Q: The target is a spherulation-specific family 4 protein from Streptomyces, possibly one domain of it: MSLLVPLYIHPAEDPAAWRLLTSATGLLYGVVLNPGDGPGRSSDPAFVSAACALREAGTRVLGYVDLAYGERPGTDVRDDLDRHREWYGTDGCFLDRAPADAGELRRCRRLVRAARR

The starting binder is a nanobody: QVQLVESGGGVVQPGRSLRLSCAASGSTSSIDEMGWYRQAPGKQRELVASIYIKPGTTNYADSVKGRFTISRDNSKNTMYLQMNSLKPEDTAVYYCYAELRLRLGPGIKVIVLYWGQGTQVTVSS

Folding the sequences together gives this model.
């Protein structure tokens, strides 16, 4: 049994909560990063350090991406995915407001796969 | 956790064949799809071939159709890429991947990708 944790508190504001996540890696499915409605506009060194610590402890790090039920431009979604991977080394993504239409969902999955490793 | 270990890369002459293998271990029961991407120097990573674990449907990039065949050993967590009639443009690092998909609720999906370390394929005369 494993937990997926969407901790929305900046690491500098609650370092103890983030240290707890690092020490509880065996109990976690992963941690969802959401620095600013997704990866944010620029890389945040505090989130870089926190993500690195989690990955080194063996915890999955997932990037939050809002799909707005398919209404977001594909380029914006891809930018979010690329930024998560580039800045924070994410292992996957947490897709919020995923479209119910199978065709649109398949398109979003292709964008996830195309994002840089 | 899922670990992917690739093997079978190497240096070959044009027109020859190679077979890549990808062994998956760990928590593999949740894998929905496996496949291969490749990345040549200075280029973006591109899909080569994929296979859905159920029902076994395969998919190929146009550039490799008719030359490459993806398959999976159902009794093992091992996937193969048979690469025939190799061309210099097939030169790349080949990465095995596995995709897990979770549905957590209405409109909420999680996609986790696992990647192998990569194996070099070089086609040179």
């Amino acid at each position: 049994m494993s937990l997926l944790v969407p901790l929305y508190i900046h690491p500098a504001e609650d370092p103890a909560a983030w240290r707890l996540l690092t020490s509880a890696t065996g109990l976690l499915y992963g941690v969802v990063l959401n620095p600013g409605d997704g990866p944010g506009r620029s890389s945040d060194p505090a989130f870089v350090s926190a993500a690195c610590a989690l990955r080194e402890a063996g915890t999955r790090v997932l990037g939050y991406v809002d799909l707005a039920y398919g209404e977001r431009p594909g380029t914006d979604v891809r930018d979010d995915l690329d930024r998560h991977r580039e800045w924070y080394g994410t292992d996957g993504c947490f897709l919020d407001r995923a479209p119910a239409d199978a065709g649109e969902l398949r398109r979003c999955r292709r964008l996830v796969r195309a994002a840089r490793r | 956790q899922v670990q992917l270990v690739e093997s079978g890369g190497g240096v070959v002459q044009p027109g020859r064949s190679l077979r890549l293998s990808c062994a998956a271990s760990g928590s593999t029961s949740s894998i929905d799809e496996m496949g291969w991407y490749r990345q040549a120097p200075g280029k973006q990573r591109e899909l080569v071939a994929s296979i859905y674990i159920k029902p076994g449907t395969t998919n190929y990039a146009d550039s490799v159709k008719g030359r490459f065949t993806i398959s999976r050993d159902n009794s093992k967590n091992t996937m193969y890429l048979q690469m025939n009639s190799l061309k210099p443009e097939d030169t790349a690092v080949y990465y095995c991947y596995a995709e897990l998909r979770l549905r957590l609720g209405p409109g909420i999906k999680v996609i986790v990708l696992y990647w192998g370390q990569g194996t070099q394929v070089t086609v040179s005369s």

Where on the target is the site?

A: It spans a strand running from Gly92 to Asp96, a helix bearing Arg109, Val112, Arg113 and Arg116, and nearby residues including Tyr29, Arg60 and Arg85. All structures and binding effects here come from computation, not measurement. Numbering is sequential along each chain rather than by an antibody scheme, and mutations are always in the binder. The starting design has no reliably predicted position on the target.

Q: What does Arg101→Gln do in CDR3?

A: It ranks about the same as the start and is not kept. Gln101 only grazes target Arg109, and with the starting pose unresolved there are no earlier contacts to compare.

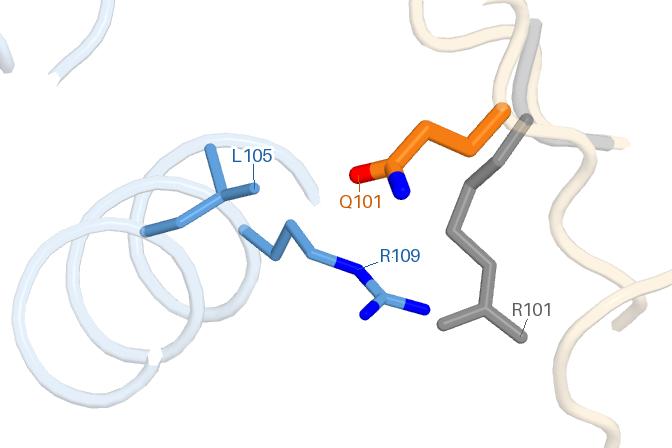
Arg101→Gln near target Leu105 and Arg109, with the old side chain gray, the new one orange and target residues blue. Each close-up shows one of several predicted models, with close polar atoms joined by dashes; some don't hold up in repeat predictions, and the text doesn't count them.

Q: And a smaller residue there, Arg101→Ser?

A: The prediction is again essentially unchanged, so the start stays. Ser101 makes no consistent contact with the target. Simply removing this positive charge seems insufficient in the starting design.

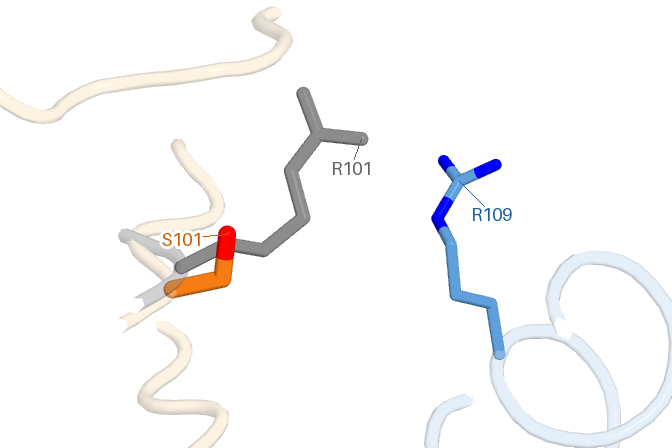
Arg101→Ser beside target Arg109.

Q: How does Val112→Pro, further along CDR3, fare?

A: It comes out ahead in the prediction and becomes the best design so far. The binder now has a defined pose, with Pro112 resting against target Tyr29 and Arg60. Proline restricts the backbone, so it may hold CDR3 in a shape that suits the target's strand.

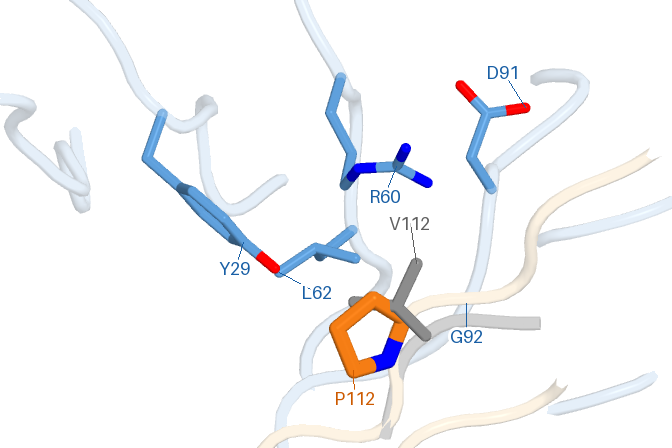
Val112→Pro among target Tyr29, Arg60, Leu62, Asp91 and Gly92.

Q: Building on that, what about Asn59→Arg/Val110→Ile?

A: The design ranks far worse and is dropped. Asn59, in CDR2, lightly brushed target Arg113, while Val110, in CDR3, lay against target Phe94. Now the pose is uncertain. The new arginine could repel Arg113, or isoleucine could crowd Phe94, but the two effects cannot be separated.

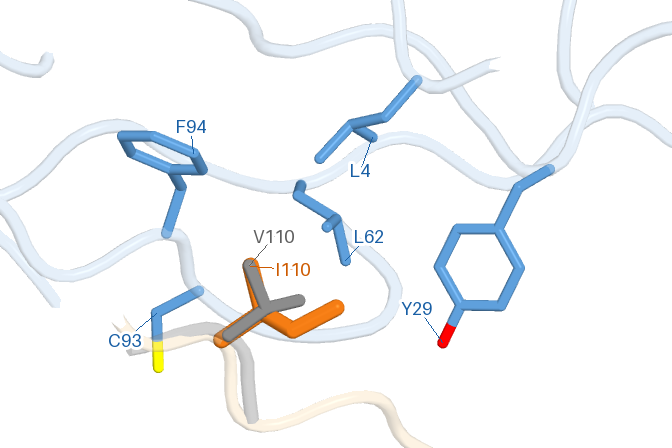
Val110→Ile with target Leu4, Tyr29, Leu62, Cys93 and Phe94.

Q: What happens with Lys109→Thr in CDR3?

A: This is predicted to weaken binding, so lysine stays. Lys109 formed a backbone-to-backbone hydrogen bond with target Leu95 and leaned on Leu95 and Ala98. With threonine, no dependable pose emerges. Its short, polar side chain probably covers that nonpolar patch less well than lysine's long carbon stem.

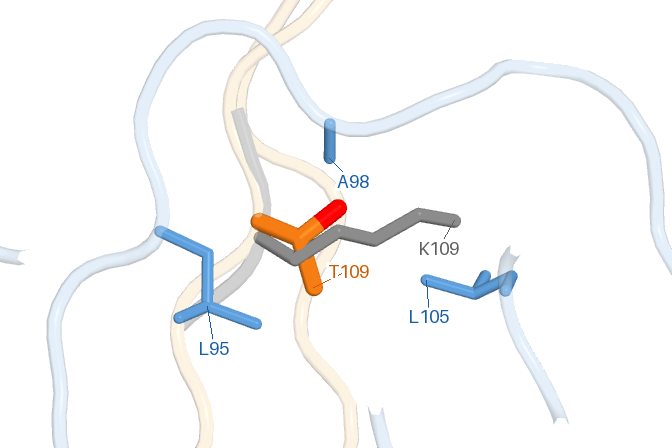
Lys109→Thr near target Leu95, Ala98 and Leu105.

Q: What about Glu33→Ser/Tyr52→Lys, in CDR1 and CDR2?

A: The modelled interface deteriorates sharply, and both are discarded. Glu33 had a salt bridge to target Arg116, while Tyr52 lay against target Arg109 and Arg113 and hydrogen-bonded to the latter. The variant has no settled pose. Removing an acid and adding a base both plausibly clash with an arginine-rich helix, though their shares are unknown.

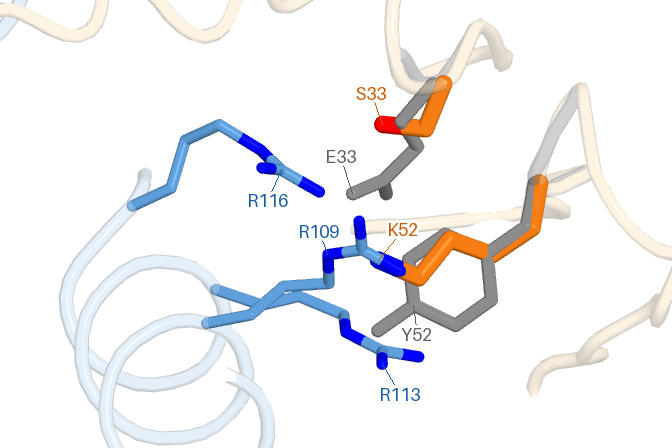
Glu33→Ser/Tyr52→Lys, with the variant laid onto the earlier design's pose, beside target Arg109, Arg113 and Arg116.

Q: And Tyr52→Arg alone?

A: It falls far behind in the prediction and is set aside. The ring's contacts with target Arg109 and Arg113 give way to an unresolved pose. Even with Glu33 intact, a positive residue fares badly here, which suggests repulsion from the helix, perhaps compounded by losing the ring.

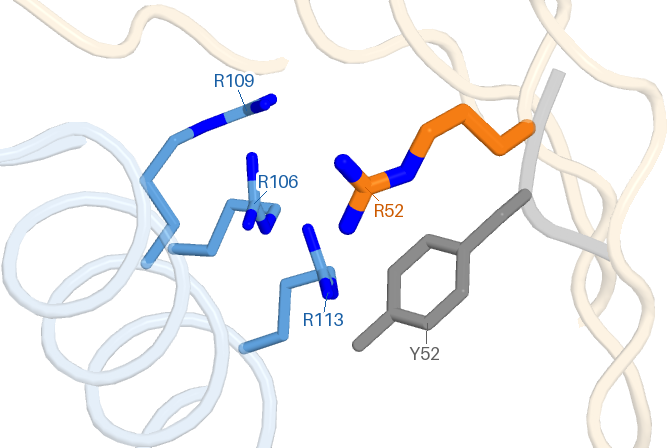
Tyr52→Arg facing target Arg106, Arg109 and Arg113.

Q: What does Asp32→Glu do in CDR1?

A: The modelled interaction gets much weaker, so aspartate is retained. Asp32 formed a salt bridge with target Arg109, whereas the glutamate variant cannot be placed reliably. Since the charge is the same, the extra carbon may misplace the acid or alter the loop's shape.

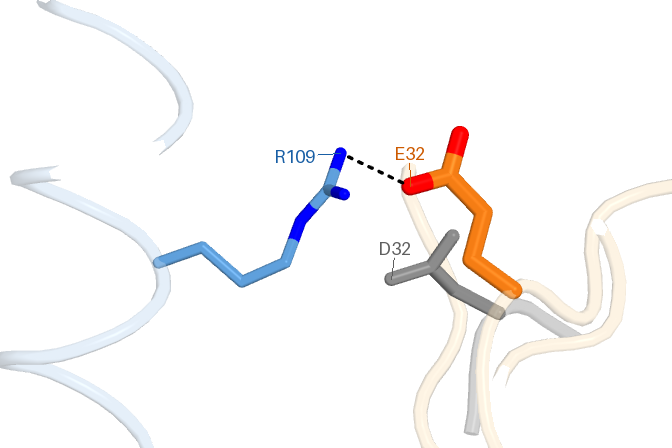
Asp32→Glu beside target Arg109.

Q: How about Leu104→Ile in CDR3?

A: It ranks worse and is not carried forward. Leu104 only skimmed target Leu4, yet the pose becomes uncertain with isoleucine. So faint a contact doesn't explain the result; branching closer to the backbone might disturb the loop.

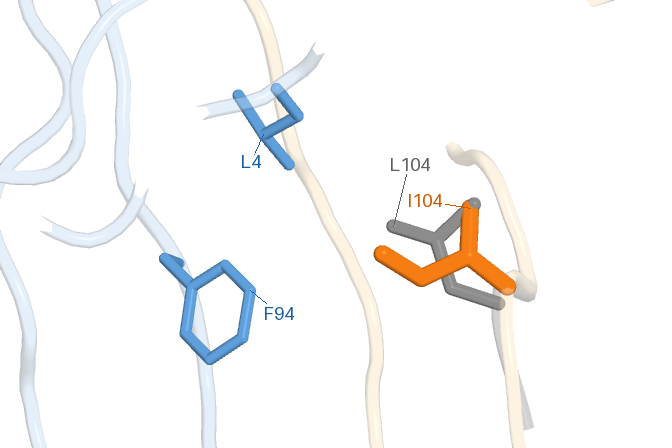
Leu104→Ile near target Leu4 and Phe94.

Q: And Ile111→Trp, in the same loop?

A: Binding is predicted to weaken greatly, and isoleucine stays. Ile111 paired its backbone with target Cys93 and nestled among target Cys93, Leu95 and Val112. Tryptophan leaves no trustworthy pose. Its ring is probably too bulky for this space between strand and helix, and may pry the paired backbones apart.

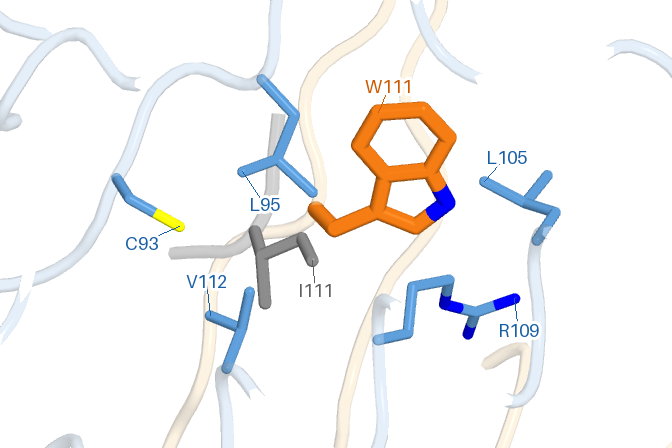
Ile111→Trp among target Cys93, Leu95, Leu105, Arg109 and Val112.

Q: What comes of Arg101→Tyr/Leu113→Glu, both in CDR3?

A: The modelled interface improves, making this the best design so far, with Pro112 retained. Arg101 sat close to the like-charged target Arg109; Tyr101 rests against it instead. Glu113 preserves leucine's backbone hydrogen bonds to target Arg60 and Asp91 and its contact with Arg116. It adds a salt bridge to target Arg85 and packing against Asp91 and Gly92.

Elsewhere, binder Glu99 gains a salt bridge to target Arg109 and binder Trp115 meets target Arg116, while binder Tyr52 loses its packing on Arg109. Both mutations suit a positive surface, but neither can be credited alone.

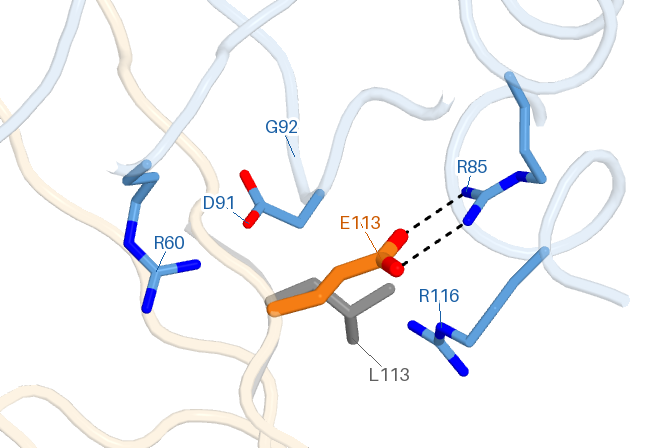
Leu113→Glu with target Arg60, Arg85, Asp91, Gly92 and Arg116.

Q: From there, what does Tyr114→Phe do in CDR3?

A: The ranking holds about level, so tyrosine remains. Phenylalanine gives up the hydrogen bond to target Tyr29 but still lies against target Arg60, although binder Pro112 loses its own contact with that arginine. The hydroxyl appears dispensable in this design.

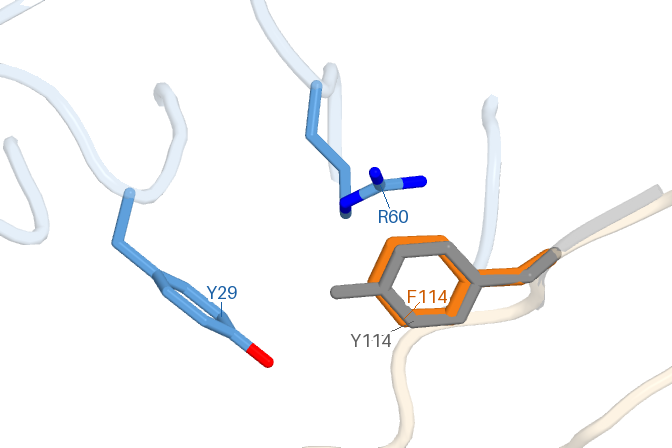
Tyr114→Phe beside target Tyr29 and Arg60.

Q: And the same swap in CDR2, Tyr52→Phe?

A: It comes out roughly even in the prediction and is not adopted. Either ring rests on target Arg113. Aromatic faces pair well with arginine's flat, charged end, and that contact needs no hydroxyl.

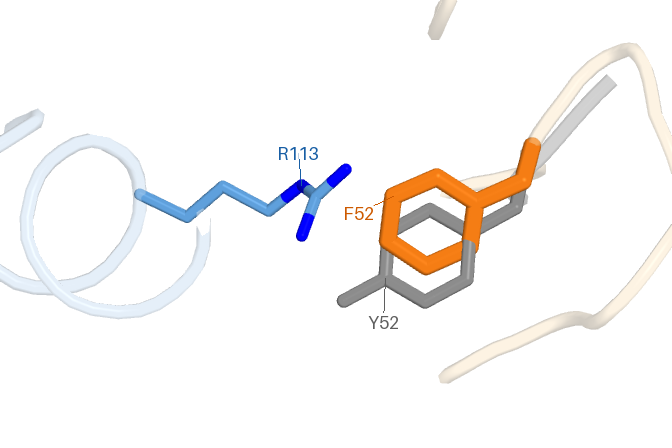
Tyr52→Phe against target Arg113.

Q: What about Tyr101→Leu/Glu113→Ala?

A: The modelled interaction gets weaker, so Tyr101 and Glu113 stay. Leu101 hardly reaches target Arg109, where tyrosine packed. Ala113 keeps the backbone bond to target Asp91 but loses the Arg85 salt bridge, the Arg60 hydrogen bond and the surrounding packing. Binder Glu99 gains contact with target Arg116, apparently without compensating. Either mutation, or both, could be responsible.

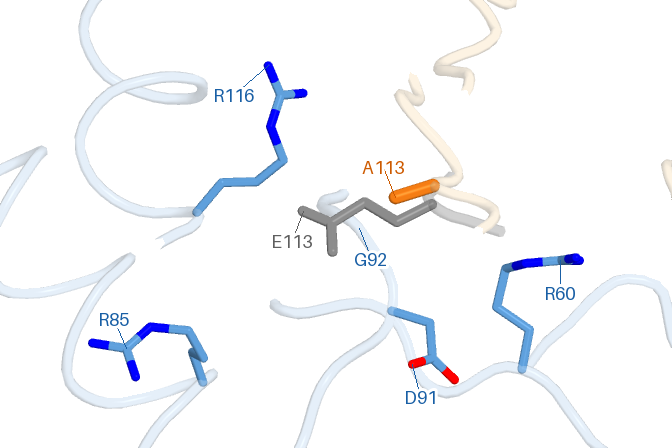
Glu113→Ala with target Arg60, Arg85, Asp91, Gly92 and Arg116.

Q: How does Tyr52→Gln/Tyr101→Gly fare?

A: It comes out behind in the prediction and is dropped. Gln52 just brushes target Arg113, and Gly101 has no lasting target contact, leaving Arg109 without its tyrosine partner. This fits the idea that rings suit these arginines, though the design isolates neither position, and glycine may also loosen CDR3.

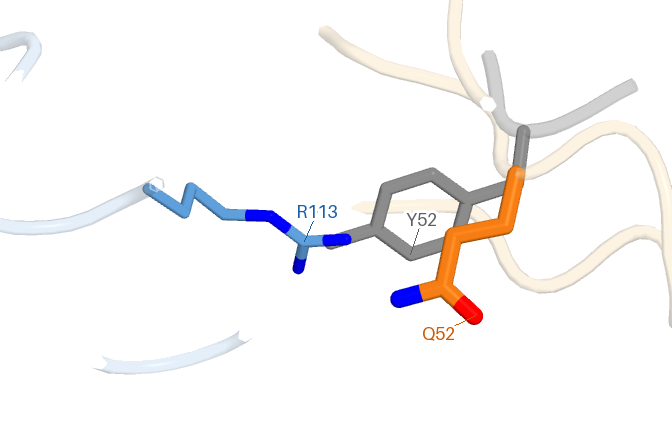
Tyr52→Gln beside target Arg113.

Q: What does Lys109→Ile do?

A: It is predicted to strengthen binding and becomes the best design so far. The backbone bond to target Leu95 persists. Lysine's packing in the preceding best design was limited to Leu95, whereas isoleucine also covers target Ala98. Threonine is similarly branched and ranked worse, so the larger nonpolar surface is a likelier reason than branching.

Binder Tyr114 also gains a hydrogen bond to target Arg60. The gain comes despite binder Tyr37 and Trp115 losing their packing on target Arg116, and binder Glu99 losing its salt bridge to target Arg109.

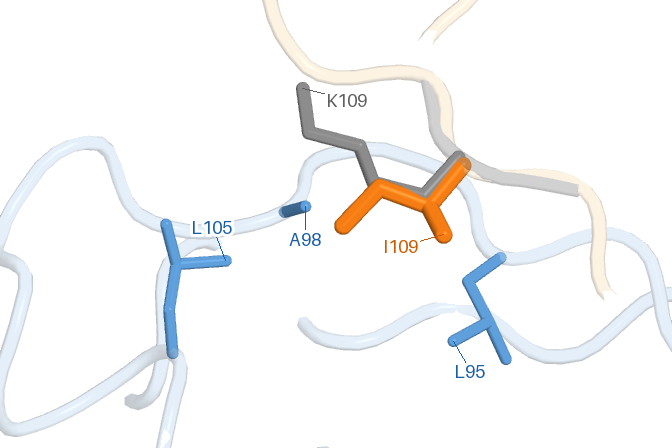
Lys109→Ile near target Leu95, Ala98 and Leu105.

Q: And Leu102→His/Tyr114→Leu, both in CDR3?

A: The modelled interface deteriorates badly, and neither is kept. Position 102 only glances off target Tyr29, as leucine or histidine. Tyr114 hydrogen-bonded to target Tyr29 and Arg60 and lay against Arg60, but Leu114 holds no stable contact, and binder Glu113 loses its backbone bond to Arg60. Because phenylalanine was tolerated earlier, losing the ring is a plausible cause, though histidine may contribute.

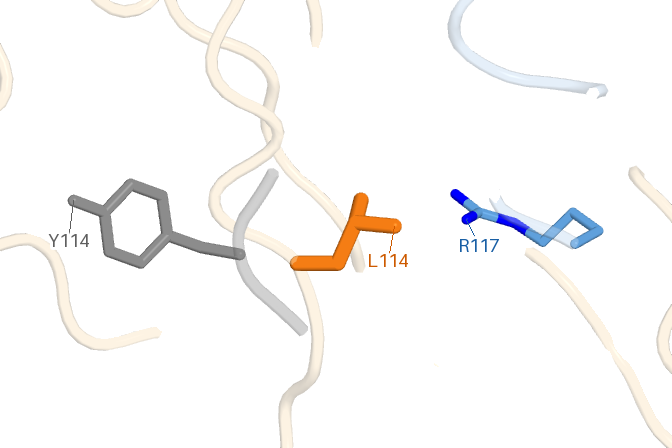
Tyr114→Leu, with the old binder laid onto the new pose and target Arg117 drawn.

Q: Which design is best overall?

A: The one carrying Arg101→Tyr/Lys109→Ile/Val112→Pro/Leu113→Glu: QVQLVESGGGVVQPGRSLRLSCAASGSTSSIDEMGWYRQAPGKQRELVASIYIKPGTTNYADSVKGRFTISRDNSKNTMYLQMNSLKPEDTAVYYCYAELYLRLGPGIIVIPEYWGQGTQVTVSS

It ranks far better than the start, with moderate confidence in its predicted interface.

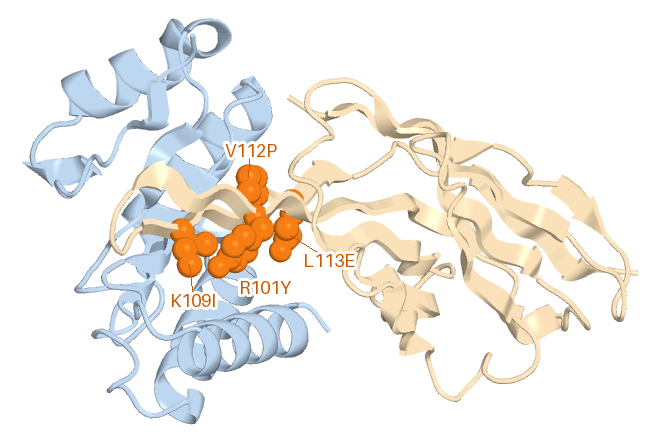
The final complex, with the target pale blue, the binder pale orange and side chains that differ from the start as orange spheres.

Q: What does this target want from a binder?

A: The predictions favor a CDR3 that runs along the target's strand, with the backbones of binder Gly107, Ile109, Ile111 and Glu113 hydrogen-bonding to the stretch from target Asp91 to Ala98. Moderately sized nonpolar side chains line this pairing: binder Ile109 on target Leu95 and Ala98, Ile108 and Val110 on target Phe94, and Ile111 between strand and helix. Binder Pro112 sits against target Tyr29 and Arg60.

Around that core, they favor acids and aromatic rings facing the target's arginines. In the final model, binder Asp32 bridges to Arg109 and Arg113, Glu33 to Arg113 and Arg116, Glu99 to Arg116, and Glu113 to Arg85. Binder Tyr52, Tyr97, Tyr101 and Tyr114 rest on Arg113, Arg116, Arg109 and Arg60 respectively, and phenylalanine does about as well at 52 or 114.

The predictions argue against a positive charge at binder position 52, a bulky ring at 111 and a small polar residue at 109. Stripping away the rings or acids also looks costly, though that evidence comes mostly from combined mutations. Even conservative swaps need care, since Asp32→Glu and Leu104→Ile both rank worse.